The target was a DUF2225 domain-containing protein from Lachnospiraceae, possibly shown as a single domain of the full protein. The binder was a minibinder of 63 residues, built from three helices with a loop at its C-terminal end. Each variant was made from the working design, meaning the best one so far, and replaced it only if its predicted binding was better. Both the structures and the verdicts on binding came from computation, not from experiments, and whether any of these designs really binds is unknown.

Target sequence: MDANEKNDKEKIDLEKAAIIEKTYTCPVCDKNFHTKAVKASSAKFVATMADLRPIHSNINVTKYDAICCPNCGFSALTKNFTSSTASQRKLIREKIQTNYKSHEEAACDIYTTETAISRMKMALLCTVTKGGKDSEVGNVCLKISWLYQDLADELPEDAPDAAAKKELYLKEADNAAMNAYERLTNARMRESFPIAGMNETTLDYLLAYYASKKGEYQTAMRLLSGVVTSRSISPRLKDKALELKEQVTHLREQEEQ
Starting binder sequence: MSLIEKLARALLIFFPDEEVKKALKKILKEYKESGGKNEEKYLDLLYEIFFKNEDEFSNFFKF

Folding the sequences together gives this model.
Amino acid sequence: MDANEKNDKEKIDLEKAAIIEKTYTCPVCDKNFHTKAVKASSAKFVATMADLRPIHSNINVTKYDAICCPNCGFSALTKNFTSSTASQRKLIREKIQTNYKSHEEAACDIYTTETAISRMKMALLCTVTKGGKDSEVGNVCLKISWLYQDLADELPEDAPDAAAKKELYLKEADNAAMNAYERLTNARMRESFPIAGMNETTLDYLLAYYASKKGEYQTAMRLLSGVVTSRSISPRLKDKALELKEQVTHLREQEEQ
Amino acid sequence: MSLIEKLARALLIFFPDEEVKKALKKILKEYKESGGKNEEKYLDLLYEIFFKNEDEFSNFFKF
């Protein structure tokens, strides 16, 4: 076994140790099913990226944040799976269940990132179909963006077509991120906090990050002014916000010359 | 934004295949040019594209 195969097996064993089997009753079709879930307190946090994408040393927690019924196709983020209205369930039965092919999930130790993306995309389809709120749709899009970035990070530098695949995955990550930005911007104007699990300071930081990526530097600076002066801001988020503010200031000055 | 526009944009995220994207954009264009008529027809077409191309979606990542 060469060093790459040993390293891969060790990573799989670490992730496997951090997950458990959970049983759900699907609210649409009423059938029980089993799914993988992150074991409480087992994920070992390392950092968040500039877009708040979490990094853990032993598991990619985002891979397990979609729940998908294998019997009828209803899918959602974990926190939204059990909270549906009768009208929403009717829409899922009519548009999703009627076309979905019931199946038994393949046995596996962990989800691949590709499988996790497929599951999260199914959650997106169902969330839009049921008329879900902008915060819910935006949150699913954000997680799709994170998973595509995780997929890009997993590519071996020496793999065939690695550069082309990385470019493709990052393009898809950007596409999902811009949809998240639009939906979360709308949610900011219409919904009460928390929005997508974020308090006001955290969401405004994320919106400023995406505004900056779109070249909307005035918008980014306005949001960041509120973020950095928040009395409740965590030190880690404040550091990110100050770093982003510095970057935006330089970019804005270059554009205004 | 209409449900058809919301669904079409979600499906454009699903499918990196350019021919599928072209079909989705064509449906959205036809719906808009009709002035928003026949909403159920265009919804059915969008779900048909998703479920007919489900295997391509899986094959894109291959397993």

In its modelled pose, the starting binder laid helix 1 and helix 3 against the target's helices. On helix 1, the binder's Leu7, Ala10 and Ile13 packed against a greasy strip that included the target's Leu124, Val128 and Ile144, while the backbones of Ile13 and Phe14 hydrogen-bonded to the target's Lys121. Charge pairs framed this patch: binder Arg9 with target Glu182, and binder Lys21, on helix 2, with target Glu172. On helix 3, binder Glu40 and Asp44 both paired with target Lys95, Tyr47 packed on Lys95 and Thr129, and Phe50 and Phe51 covered Met122, Leu125, Ile96 and Asn99. In the C-terminal loop, Phe63 rested on target Ala106.

## I13V and Y47Q

With I13V and Y47Q introduced together, binding to the target was predicted to weaken, so the starting design remained the working design. Before the change, Ile13 on helix 1 packed on the target's Leu124, Ile144 and Asn179, and Tyr47 on helix 3 packed on Lys95 and Thr129 and hydrogen-bonded to Thr129. The variant's pose was too uncertain for its new contacts to be read. Valine is smaller than isoleucine, and glutamine lacks tyrosine's aromatic ring, so a poorer fit at either site is a plausible inference. The pairing leaves open which substitution mattered.

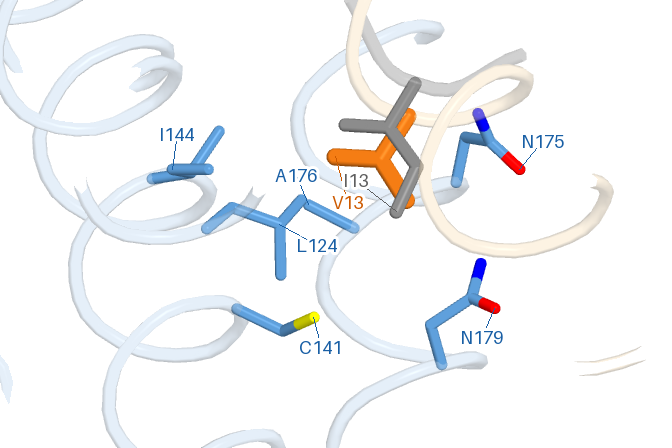
Close-up of I13V, with the old side chain in gray, the new one in orange and the target's Leu124, Cys141, Ile144, Asn175, Ala176 and Asn179 in blue. Dashes in these pictures mark polar contacts in a single prediction; the description keeps to bonds found in a majority of the models.

## S58G

Under S58G, predicted binding to the target was better, and glycine at position 58 was carried forward. This residue sits in the loop after helix 3, and neither the serine nor the glycine made a steady contact with the target. The differences appeared elsewhere: binder Phe63 now packed on the target's Cys68 and Arg119, and Ala10 reached Val128, while Asp44 lost its salt bridge with Lys95. Glycine is the most flexible residue, so it may have let the loop settle differently, though the contacts do not prove it.

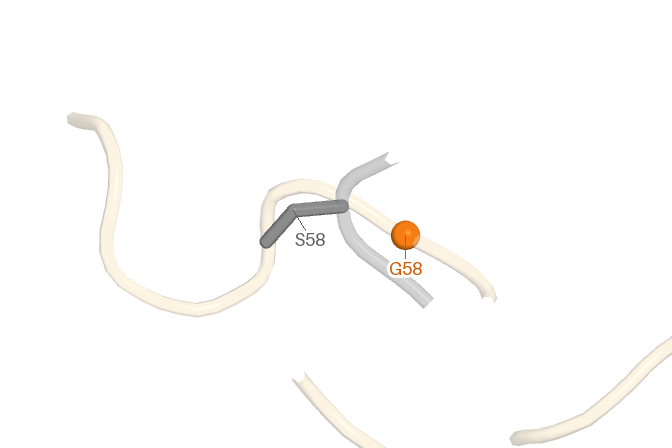
Close-up of S58G, where no target residue is close enough to be drawn.

## E40Y and F60L

Predicted binding by the variant carrying E40Y and F60L trailed that of the working design, which therefore stayed as it was. Glu40, on helix 3, had formed a salt bridge with the target's Lys95; Tyr40 had no steady contact. Phe60, in the C-terminal loop, had packed on the target's Ser118; Leu60 only grazed it. Tyrosine carries no negative charge to offer a lysine, and leucine has no aromatic ring, so both sites gave something up. The two changes came together, and the contacts do not show which of them, if either, was decisive.

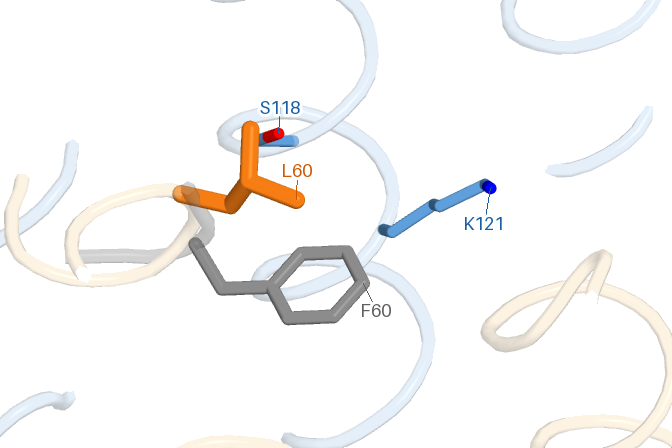
Close-up of F60L, with the target's Ser118 and Lys121 drawn.

## F60P

If F60P was introduced into the binder, binding to the target was predicted to improve, and proline at position 60 joined the working design. The phenylalanine's packing on the target's Ser118 disappeared, leaving the proline with only a light touch on Met122. Nearby, however, binder Asp55 gained a hydrogen bond to Ser118, and both Asp55 and Glu56 formed salt bridges with the target's Lys121. These new pairings of opposite charge may have outweighed the lost ring, although that remains an inference.

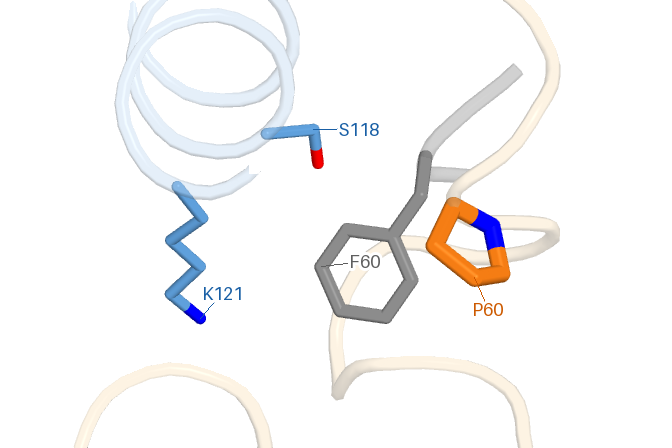
Close-up of F60P, with the target's Ser118 and Lys121 drawn.

## K22E

Under K22E, predicted binding to the target was essentially unaffected, and Lys22 was kept. The substitution reversed a charge on helix 2, but neither lysine nor glutamate made a steady contact with the target there. The one listed difference was distant: binder Phe63 no longer packed on the target's His103. With no partner close by, the charge at position 22 probably had little to act on.

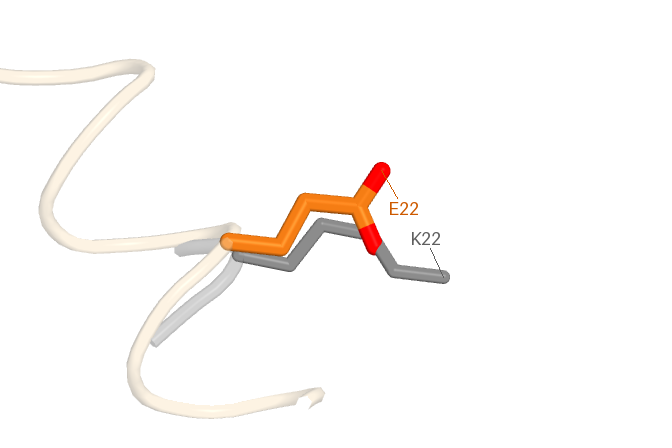
Close-up of K22E, where no target residue is close enough to be drawn.

## K25R

Predicted binding by the K25R variant resembled that of the working design, which did not change. Position 25 is also on helix 2, and it made no steady target contact as either lysine or arginine. Elsewhere, Ile13 picked up packing on the target's Ala176, and Phe63 exchanged His103 for Tyr100. The substitution preserved the positive charge at a site away from the interface, which fits the small effect.

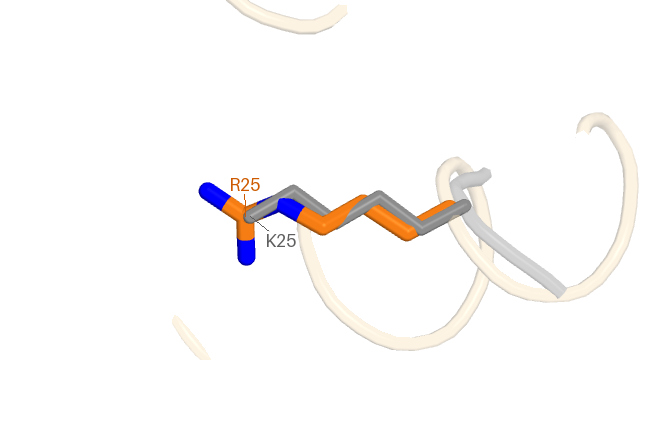
Close-up of K25R, where no target residue is close enough to be drawn.

## N59P

With N59P introduced into the binder, binding to the target was predicted to weaken greatly, so Asn59 stayed. Neither residue made a steady contact of its own from this loop position. Around it, binder Asp55 lost both its hydrogen bond to Ser118 and its salt bridge with Lys121, and Phe14 no longer packed on Met122. New packing by Leu3, Ile13 and Tyr47 did not make up for this in the prediction. Proline restricts the backbone, so a second one, directly before Pro60, may have forced the loop into a poorer shape.

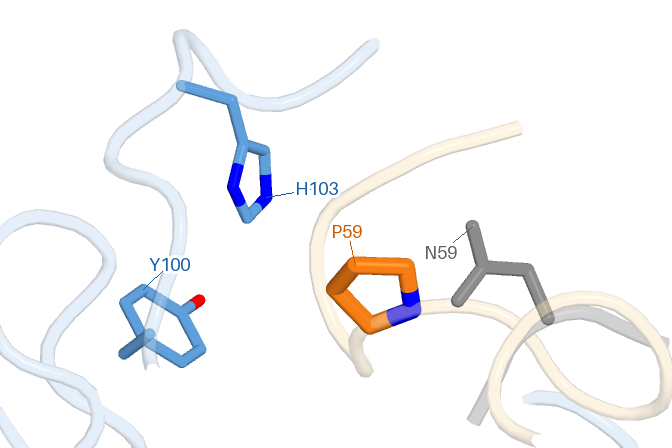
Close-up of N59P, with the old binder laid onto the new pose and the target's Tyr100 and His103 drawn.

## F14I and K21R

Under F14I and K21R together, predicted binding to the target was better, and both substitutions were carried forward. On helix 1, residue 14 kept its backbone hydrogen bond to the target's Lys121 and its packing there, but its side chain now met Leu125 instead of Met122. On helix 2, Arg21 preserved the salt bridge with Glu172. The backbone of Leu12 gained a hydrogen bond to Asn175, and Phe57 now packed on Ser118 and Lys121, while the Asp55 and Glu56 contacts were lost. Isoleucine suits a greasy neighbor such as Leu125, but the gain cannot be assigned to either substitution alone.

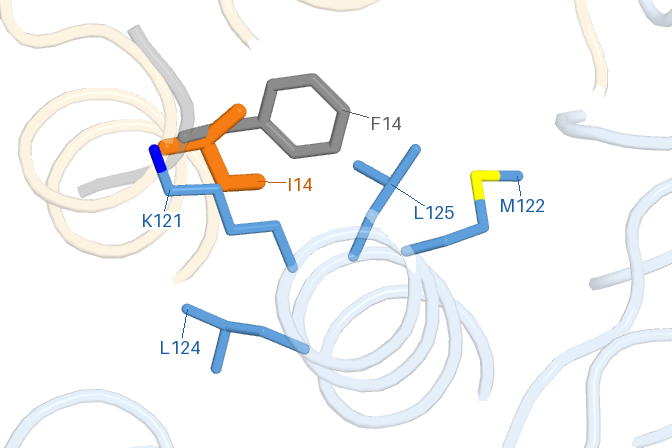
Close-up of F14I, with the target's Lys121, Met122, Leu124 and Leu125 drawn.

## R9K and I49A

Predicted binding by the variant with R9K and I49A resembled that of the working design, and neither substitution was kept. Lys9, on helix 1, retained the salt bridge with the target's Glu182. Position 49, on helix 3, had no steady target contact before or after. The only listed loss was Phe61's packing on Tyr100. Because lysine and arginine are both positively charged, either can plausibly answer Glu182.

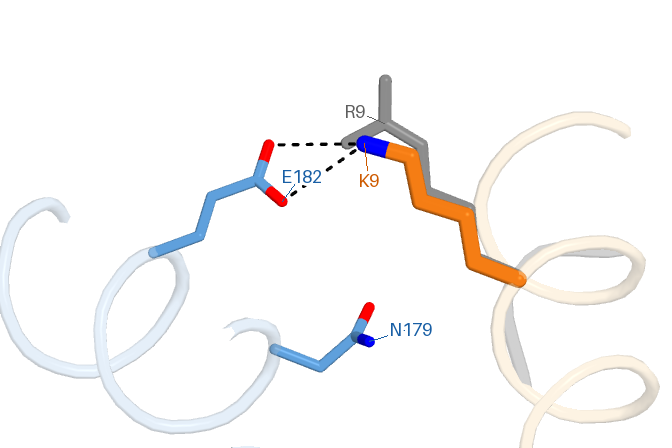
Close-up of R9K, with the target's Asn179 and Glu182 drawn.

## P60V

With P60V introduced into the binder, binding to the target was predicted to stay about the same, and Pro60 remained. The proline had only brushed the target's Thr115, Ser118 and Arg119, whereas the valine packed on Ser118 and Arg119. That extra contact brought no clear predicted benefit, perhaps because a small greasy side chain gains little beside polar and charged neighbors.

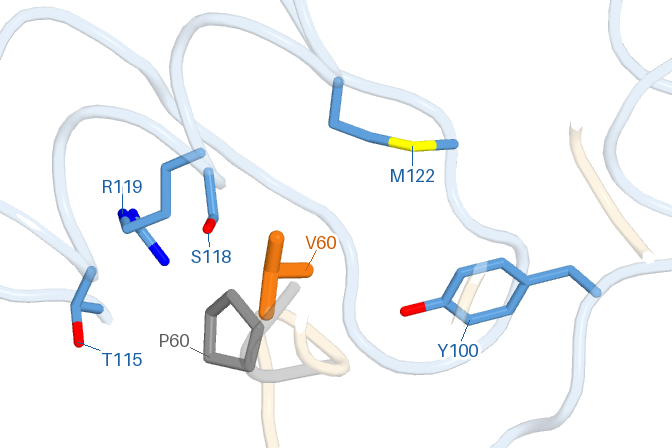
Close-up of P60V, with the target's Tyr100, Thr115, Ser118, Arg119 and Met122 drawn.

## F57S

Under F57S, predicted binding to the target was about unaffected, and Phe57 stayed in the working design. At the end of helix 3, the phenylalanine had packed on the target's Ser118 and Lys121, with a backbone hydrogen bond to Ser118. The serine barely reached either residue. Phe61 gained packing on Glu105, which may have offset part of the loss, but the contacts do not fully explain so small a change.

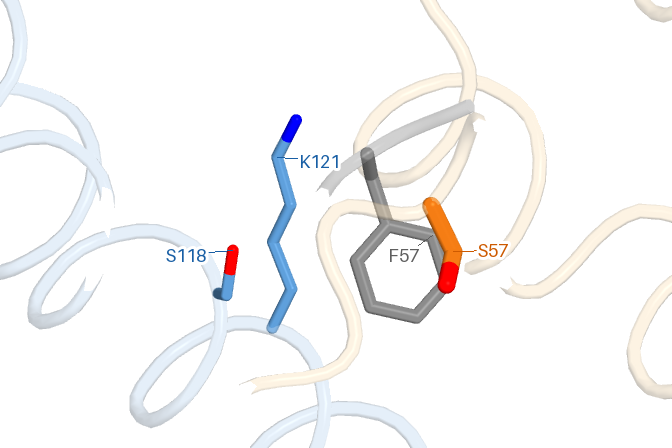
Close-up of F57S, with the target's Ser118 and Lys121 drawn.

## E40A

Predicted binding by the E40A variant resembled that of the working design, so Glu40 was retained. Alanine cannot carry the charge that had paired with the target's Lys95, and the salt bridge vanished. The backbone hydrogen bond from Phe61 to His103 was lost as well. The likely inference is that this salt bridge contributed little to predicted binding.

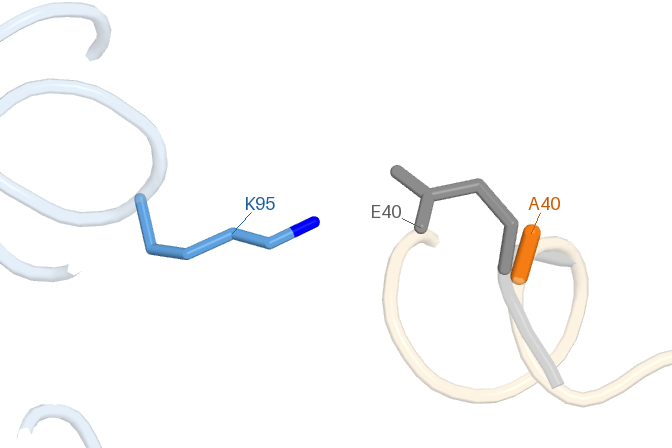
Close-up of E40A, with the target's Lys95 drawn.

## K6A

With K6A introduced into the binder, binding to the target was predicted to stay about the same, and Lys6 remained. This helix 1 lysine lay close to the target's Arg183, a pairing of like charges. Alanine removed the repulsion but touched Arg183 and Val128 only faintly. Relief from the unfavorable charge was apparently too small to matter, or was balanced by the loss of the longer side chain.

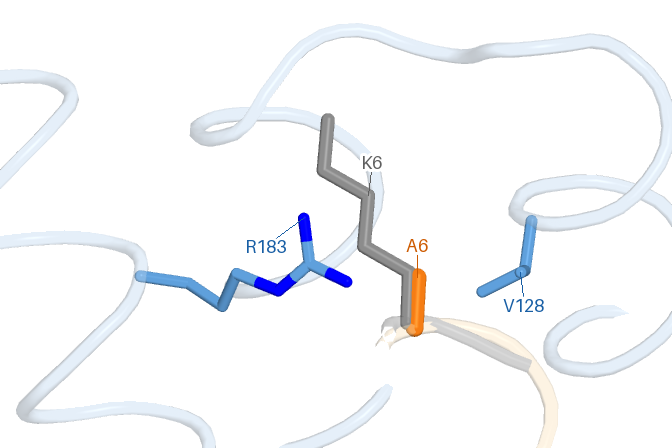
Close-up of K6A, with the target's Val128 and Arg183 drawn.

## E40D

Under E40D, predicted binding to the target was about unaffected, and Glu40 again stayed. Aspartate has the same charge as glutamate but a shorter side chain, and it made no steady contact with the target's Lys95. The shorter reach probably explains the lost salt bridge, and its loss again cost little in the prediction.

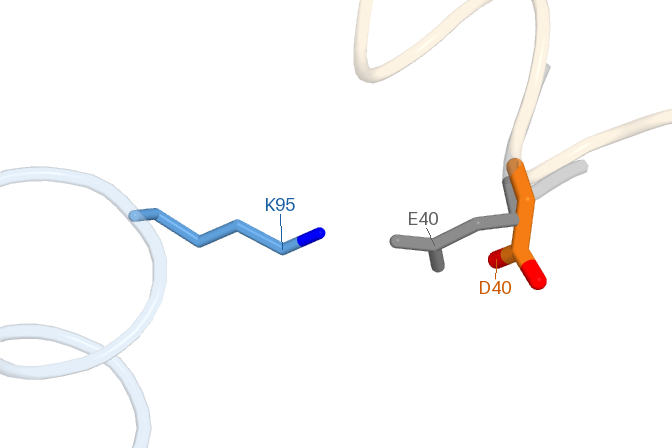
Close-up of E40D, with the target's Lys95 drawn.

## F61K

Predicted binding by the F61K variant resembled that of the working design, and Phe61 was kept. The phenylalanine, in the C-terminal loop, had packed on the target's Cys68, Pro70, Tyr100, His103 and Met122, with a backbone hydrogen bond to His103. Lys61 held none of these steadily, and Phe57 also lost its packing on Ser118 and Lys121. So much lost contact would ordinarily suggest weaker binding, and the contacts do not explain why the prediction barely moved.

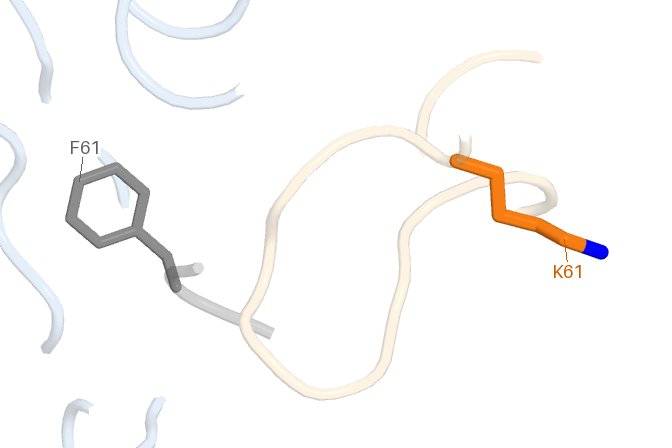
Close-up of F61K, with the old binder laid onto the new pose and no target residue close enough to be drawn.

## D44E

With D44E introduced into the binder, binding to the target was predicted to stay about the same, and Asp44 remained. On helix 3, the aspartate had only skimmed the target's Lys95, and the glutamate made no steady contact. Tyr47 also lost its packing on Ile96. Both residues are negatively charged, and neither engaged the lysine firmly, which fits the flat result.

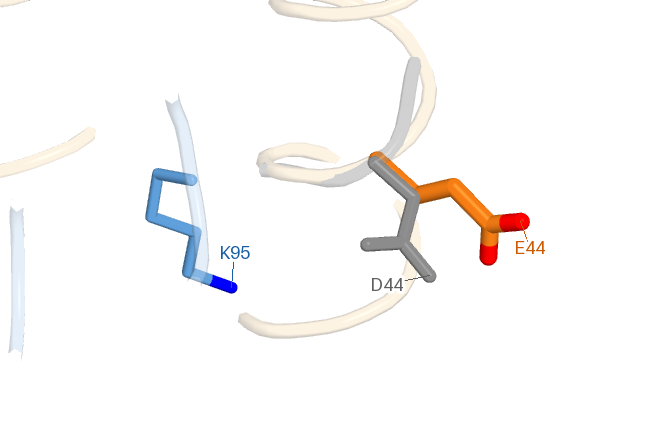
Close-up of D44E, with the target's Lys95 drawn.

## The final design and what this target wants

The best design overall was the one carrying S58G, F60P, F14I and K21R, and its predicted binding was far better than that of the starting design.

Final binder sequence: MSLIEKLARALLIIFPDEEVRKALKKILKEYKESGGKNEEKYLDLLYEIFFKNEDEFGNPFKF

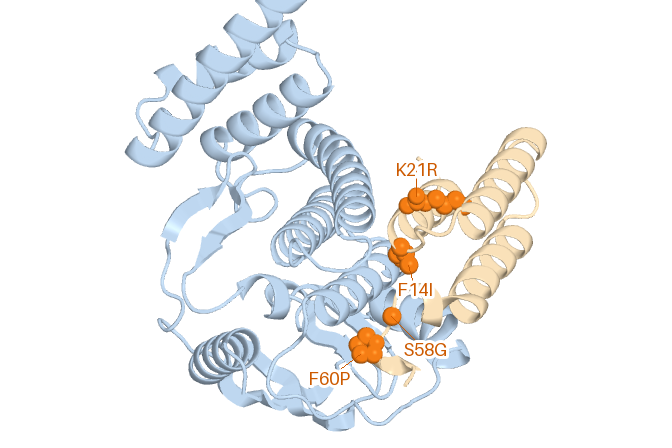
The whole final complex, with the target in pale blue, the binder in pale orange and the side chains that differ from the start shown as orange spheres.

The predictions favor a binder whose first helix presents a compact, greasy face to the target's Leu124, Leu125, Val128 and Ile144. Leu7, Ala10, Ile13 and Ile14 supply it in the final design. Isoleucine at position 14 looks preferable to phenylalanine, though it arrived with K21R. At the rim, positive side chains suit positions 9 and 21, facing the target's Glu182 and Glu172; lysine and arginine both kept each salt bridge.

On helix 3, Tyr47, Phe50 and Phe51 carry most of the contact with the target's Ile96, Asn99, Met122, Leu125 and Thr129. Keeping Ile13 and Tyr47 is the cautious choice, since changing both together weakened predicted binding, but neither was tested alone. Phe50 and Phe51 were never varied, so their importance is inferred from contacts only. A negative charge facing Lys95 appears optional: alanine and aspartate at position 40 did about as well as glutamate. Tyrosine there appeared only in a weaker pair, so its own effect is unknown.

The C-terminal loop seems to depend on backbone shape as much as on contact. The predictions favor glycine at 58 and proline over phenylalanine at 60, where valine also served, and they warn strongly against proline at 59. Phe57 and Phe61 make many contacts, yet replacing either one alone changed little, so contact counts alone are a poor guide here. Positions 22 and 25 lie away from the target and tolerated the changes tried, which leaves them available for other design needs.